# Mutating a minibinder against Xanthocytophaga hydroxymyristoyl-ACP dehydratase

Target sequence: MLINNLYTILQFEHQEKIEVSAQINVSHPIFKGHFPSMPILPGVCMVQLVKELIEEVHPHQTLLTHAGNIKFLSVINPEINDKVKVTIEIRNSDTNTITFTSSISQDQTIVFKFTGQLQNI

Starting binder sequence: QEEEEEEDEDKEEMIYFLRFFVDFLKRASINDENHIRFIIRLVILLIQLLRIMIEEVSGEGREEVRELLRESRKILKKLKKKLKKVKKQ

Computed backbone of the complex, before any changes:
Amino acid sequence: MLINNLYTILQFEHQEKIEVSAQINVSHPIFKGHFPSMPILPGVCMVQLVKELIEEVHPHQTLLTHAGNIKFLSVINPEINDKVKVTIEIRNSDTNTITFTSSISQDQTIVFKFTGQLQNI
Amino acid sequence: QEEEEEEDEDKEEMIYFLRFFVDFLKRASINDENHIRFIIRLVILLIQLLRIMIEEVSGEGREEVRELLRESRKILKKLKKKLKKVKKQ
């Protein structure tokens, strides 16, 4: 899991939407290679964070089966700003599938959008 | 029609960023057991993403996704082998 490794959860709320504040571990070894002169959070790490947060609320092992509207709107440099806010809206949930929309923001600026579907394994 | 063209442009951008991540993985030196496990998790997700995209792209985009998928599977195999070595030592 990236949670408690690359990310530390600062606040977790789930009323109608999943709303999470997290801190990026700037000292994480991935930033030595990505990239040595300027750390950049990999986009795959953002996708994985959203998946793991959904699994916190939906305690089943899941497989990503659709990944629409993935947009990387800004680069995240955790040396400049190590805080992110993740918002996830479950659009539809049935026995085996979860359809969701999500965004990640820094200082109220959306830096990443991700719409997709998870399926129980 | 317009919706499909817009989605194709988004997928081309996604392919571009996935290429950068794969190229990073190819040059990374990963020797710590916990870091190897962390990267394996990311590569497994990367393969899931690429499998989704290969069904949805066409032409040159599909060929690039096929290449990325081949490269990612090779990286995963190498990492799993490396993990076994580190655990035995």

Every structure and binding outcome below was predicted by computation, and none was measured.

## 1. L18F and F24Y

In the binder's first helix, L18 grazed target V44, and F24 lay against target I30, G33 and H34. Per the model, binding moved upward after L18F and F24Y, and this mutant became the parent sequence. F18 reached target F72, while Y24 kept the old partners and added a hydroxyl group. The new aromatic contact may have helped, but the mutations were not tested apart.

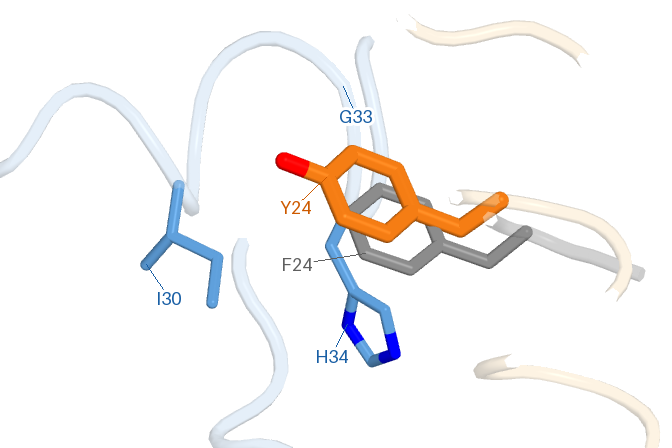
Binder F24Y beside target I30, G33 and H34, with the old side chain gray, the new one orange and target residues blue. In every panel, a dashed line is a polar contact in that particular model; the discussion ignores those that don't recur across predictions.

## 2. E6D, M14R and L42F

Binder E6 formed a salt bridge with target K71, and M14 touched target I70 and F72. In the second helix, L42 sat among target L2, V44, C45 and Q48. Predicted binding deteriorated sharply, so the parent sequence was kept. The shorter D6 lost the bridge, R14 added a hydrogen bond to the target's A67 backbone, and F42 also reached target I30. Binder H35, F38 and R41 lost contacts, suggesting that the ring crowded the second helix.

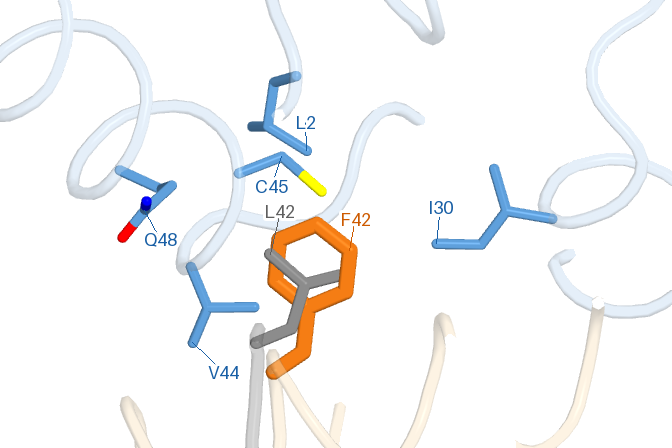
L42F amid target L2, I30, V44, C45 and Q48.

## 3. L42A and E56L

Binder L42 filled the patch around target V44 and C45, while E56 brushed target A67 and G68. The sequence containing L42A and E56L was predicted to bind far more loosely and was discarded. A42 only skimmed target V44, L56 made little contact, and binder H35, F38 and R41 again lost partners. Alanine probably left a hydrophobic gap.

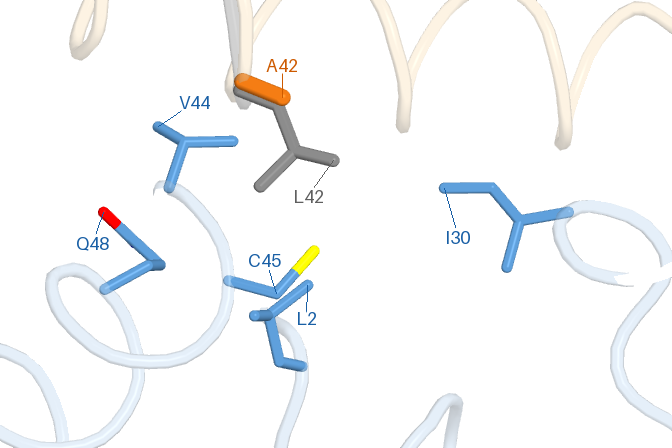
L42A with target L2, I30, V44, C45 and Q48.

## 4. F20M and L46V

Binder F20 rested on target F35, and L46 on target V44. Modelled binding moved neither up nor down, and the parent sequence stayed. Both replacements kept those partners, although binder F18 lost target F72. Other hydrophobic shapes appeared to serve at these positions.

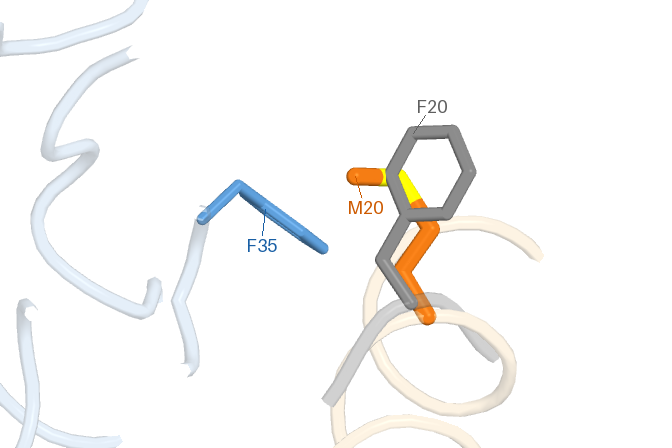
F20M next to target F35.

## 5. F17I, F21L and I52R

Binder F17 touched target F72 and V75, F21 covered target P42 and V44, and I52 lay along target L64 through A67. Predicted binding deteriorated greatly, and the mutant was dropped. It could not be placed reliably on the target, leaving no contacts to interpret. Losing the ring at 21 or crowding a charge in at 52 could have been responsible.

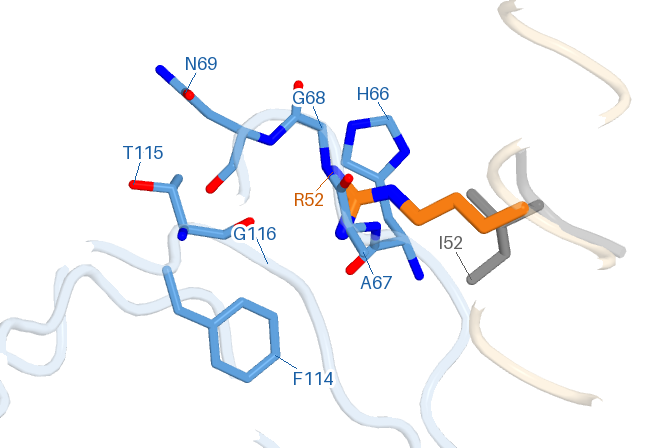
I52R laid onto the parent's pose, near target H66, A67, G68 and N69.

## 6. F17Y, F21M and F38W

Binder F17 and F21 met the target around F72 and P42, respectively, while F38 spanned target L2, N5, L6, H28 and I30. This sequence was expected to bind much more loosely and was set aside. Y17 lost target V75, W38 lost target L6, and M21 added target G43 and F72. Binder H35 and R41 shed contacts, while F20 and Y24 gained some. Flexible methionine may have been a poor substitute for a rigid ring despite its reach.

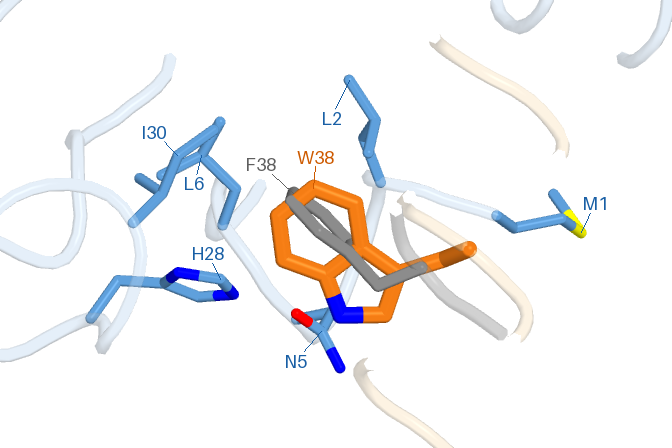
F38W among target L2, N5, L6, H28 and I30.

## 7. M14I, F21W and L49F

Binder M14 contacted target I70 and F72, F21 contacted target P42 and V44, and L49 contacted target V47 and L64. Per the model, binding moved steeply downward, so the parent sequence remained. No dependable binding arrangement emerged. Larger rings at 21 and 49 may have overfilled the interface, though the cause stayed unresolved.

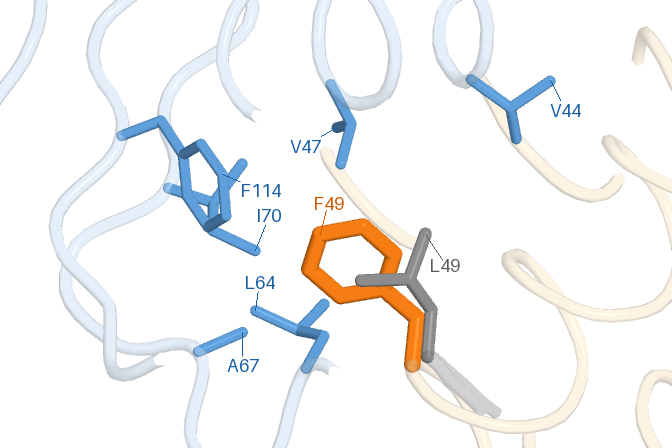
L49F near target V44, V47, L64 and I70.

## 8. M14A and H35I

Binder M14 bridged target I70 and F72, and H35 leaned on target P29 and I30. Computed binding remained comparable, and neither mutation was adopted. A14 retained only target F72, and I35 only target P29, suggesting that the lost contacts mattered little here.

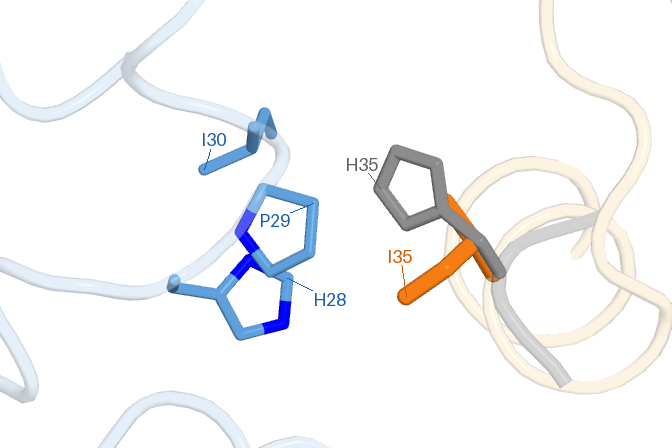
H35I beside target H28, P29 and I30.

## 9. Y24F, R41A and L45F

Binder Y24 touched target I30, G33 and H34, R41 touched target M1 and Q48, and L45 touched target V47 and Q48. The mutant was predicted to bind more loosely and was not retained. F24 kept only target H34, and A41 lost touch with the target. F45 added target V44 and K51, and binder F20 and E56 gained partners, but binder L42, Q48 and L49 lost some. The bulkier ring at 45 may have displaced its neighbours.

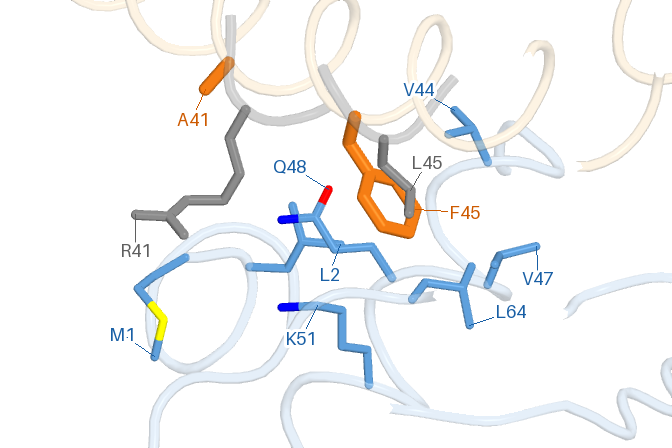
L45F and R41A with target M1, V44, V47, Q48 and K51.

## 10. D10E, F21L and F38I

Binder D10 paired with the charge of target K71, F21 covered target P42 and V44, and F38 spread between target L2 and I30. Modelled binding moved far downward, leaving the parent sequence in place. E10 preserved the salt bridge, but L21 kept only target V44, and I38 only target H28. Binder F18, Y24 and H35 also lost contacts. Suspicion fell on position 21, where every replacement had accompanied a large predicted loss.

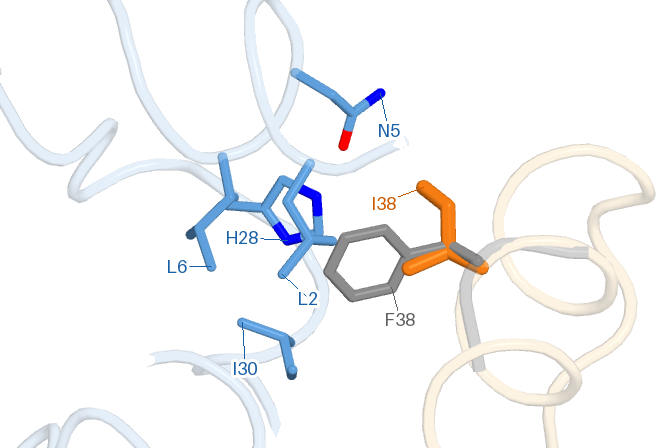
F38I near target L2, N5, L6, H28 and I30.

## 11. Y24F and R41H

Binder Y24 lay against target I30, G33 and H34, while R41 reached target M1 and Q48. Predicted binding deteriorated severely, and both mutations were rejected. F24 again held only target H34. H41 formed a hydrogen bond with target Q48 but lost target M1, and binder H35 lost target I30 as F20 gained target I40. Either the tyrosine hydroxyl or the long arginine could have been helping to seat the binder.

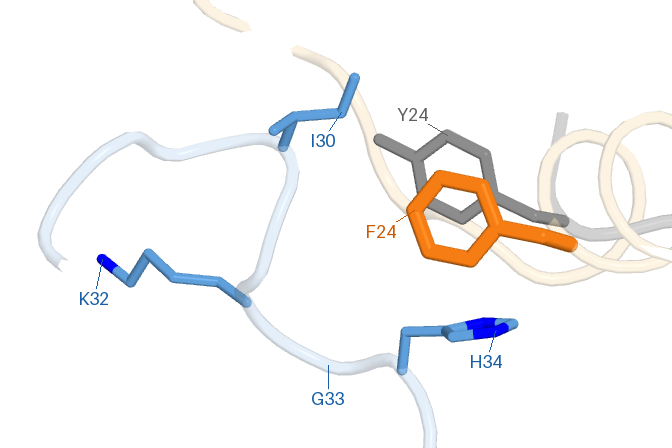
Y24F beside target I30, K32, G33 and H34.

## 12. E6Q, F21L and L42K

Binder E6 formed its salt bridge with target K71, while F21 and L42 both met target V44 and nearby residues. The sequence was predicted to bind far more loosely and was abandoned. Its position on the target was uncertain. Removing the acid, shrinking F21 and putting lysine into a largely hydrophobic patch were all plausible causes.

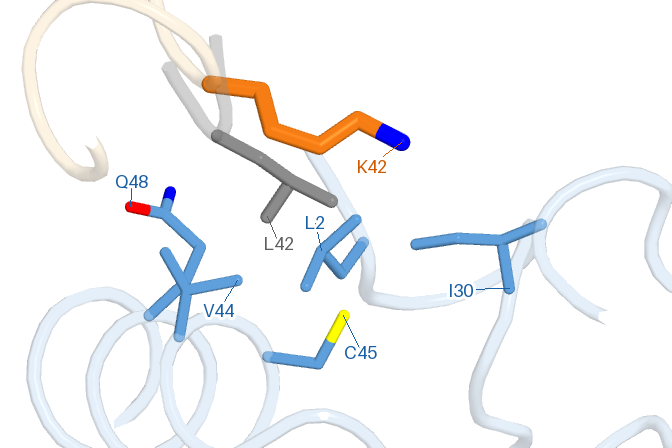
L42K amid target L2, I30, V44, C45 and Q48.

## 13. M14A, F38I and E56Q

Binder M14 touched target I70 and F72, F38 covered the patch around target N5 and H28, and E56 skimmed target A67 and G68. Per the model, binding moved upward, making this the new parent sequence. A14 kept target F72, and I38 kept only target N5, while Q56 made a hydrogen bond to the target's A67 backbone. Unlike glutamate, glutamine can donate such a bond, which may have helped. The result also suggested that F21L, more than F38I, had harmed mutant 10.

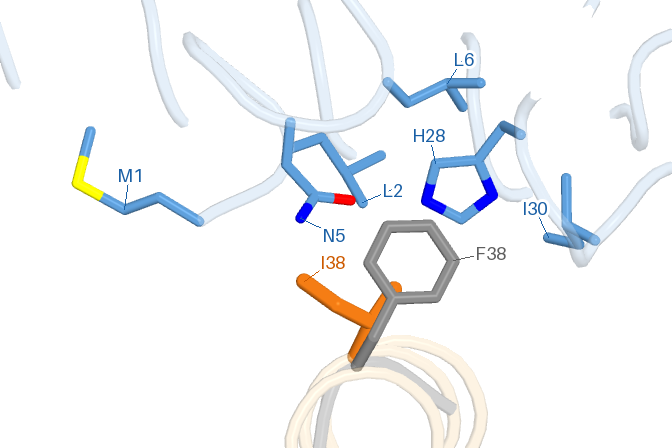
F38I with target M1, L2, N5, L6, H28 and I30.

## 14. N34T and K88A

Neither binder N34, in the second helix, nor K88, in the third, had a lasting target contact. Predicted binding remained comparable, and the parent sequence was unchanged. T34 grazed target N5, A88 stayed clear, and binder L45 picked up target L64. Both mutations probably lay too far from the main interface to matter.

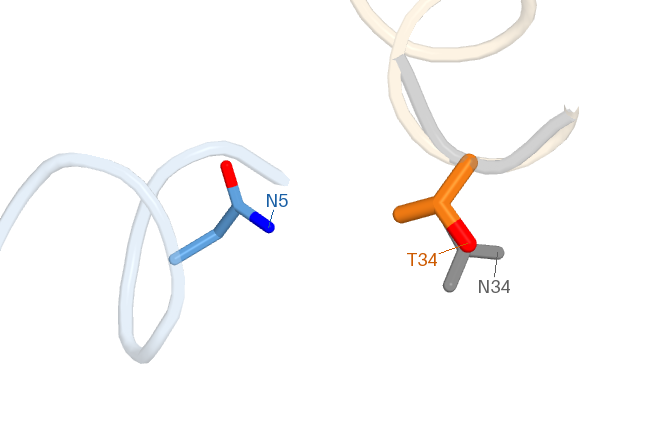
N34T near target N5.

## 15. F17R and Y24H

Binder F17 touched target F72 and V75. In this parent, Y24 made a hydrogen bond to the target's I30 backbone besides contacting target I30, G33 and H34. The mutant was predicted to bind about as tightly and was not carried forward. R17 kept both partners and bonded to the target's S74 backbone. H24 preserved the hydrogen bond and the target G33 contact, though binder R27 lost its bond to that glycine's backbone. Histidine apparently could fill tyrosine's polar role.

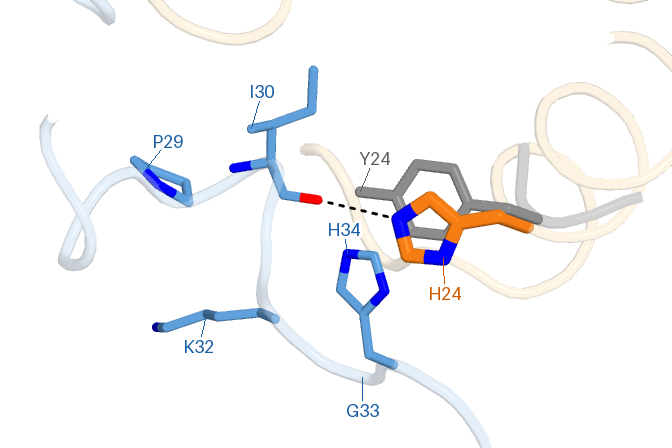
Y24H beside target I30, G33 and H34.

## 16. Y24F, H35I and E60D

Binder Y24 was hydrogen-bonded to the target's I30 backbone, H35 touched target P29 and I30, and E60, in the third helix, made no consistent contact. Modelled binding moved sharply downward, so the parent sequence stood. F24 kept its packing but lost the hydrogen bond, and binder R27 lost its own. I35 held only target P29, and D60 remained uninvolved. Since mutant 8 had tolerated H35I, the missing hydroxyl was the likeliest cause.

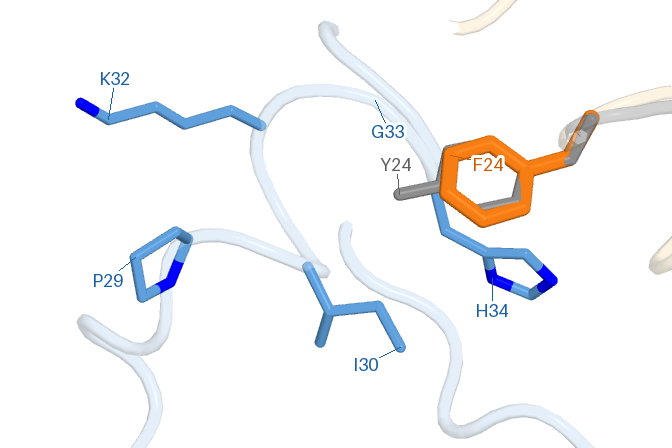
Y24F with target P29, I30, G33 and H34.

## 17. E2T, F17I and F20A

Binder E2, near the amino terminus, had no regular target partner, F17 touched target F72 and V75, and F20 touched target F35. Predicted binding improved, and the mutant became the parent sequence. T2 stayed off the target, I17 kept only target F72, and A20 just grazed target F35, while binder L45 gained target L64. These contacts did not clearly explain the gain, but they suggested that neither ring was needed.

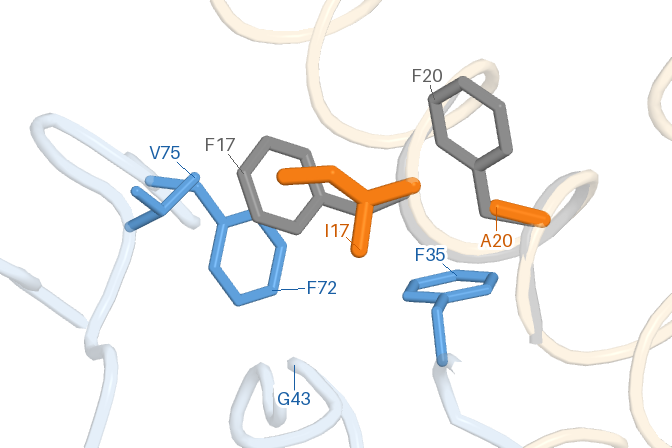
F17I and F20A near target F35, G43, F72 and V75.

## What the target favored

Mutant 17 was the best design, carrying E2T, M14A, F17I, L18F, F20A, F24Y, F38I and E56Q. Its modelled interface was confident, and its predicted binding was far better than at the start.

Final binder sequence: QTEEEEEDEDKEEAIYIFRAFVDYLKRASINDENHIRIIIRLVILLIQLLRIMIEQVSGEGREEVRELLRESRKILKKLKKKLKKVKKQ

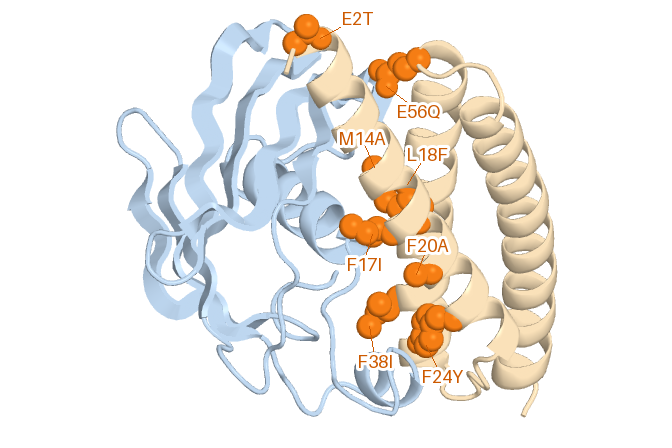
The final complex, with the target pale blue, the binder pale orange and side chains that differ from the start as orange spheres.

The predictions favored a hydrophobic centre, with binder F21 over target P42 and V44, F18 against target V44 and F72, and L42, L45, L49 and I52 running from target V44 to A67. Polar contacts bordered it: binder D10 paired with target K71, and binder Q48 and Q56 bonded to the target backbone at L64 and A67. Position 24 fared best with a ring able to form a hydrogen bond, while smaller side chains sufficed at binder positions 14, 17, 20 and 38.

Because mutations always came in groups, individual blame remained an inference. The predictions nevertheless favored keeping binder E6, F21, R41 and L42, and avoiding phenylalanine at 24, extra bulk at 45 and 49, and positive charge at 42 and 52.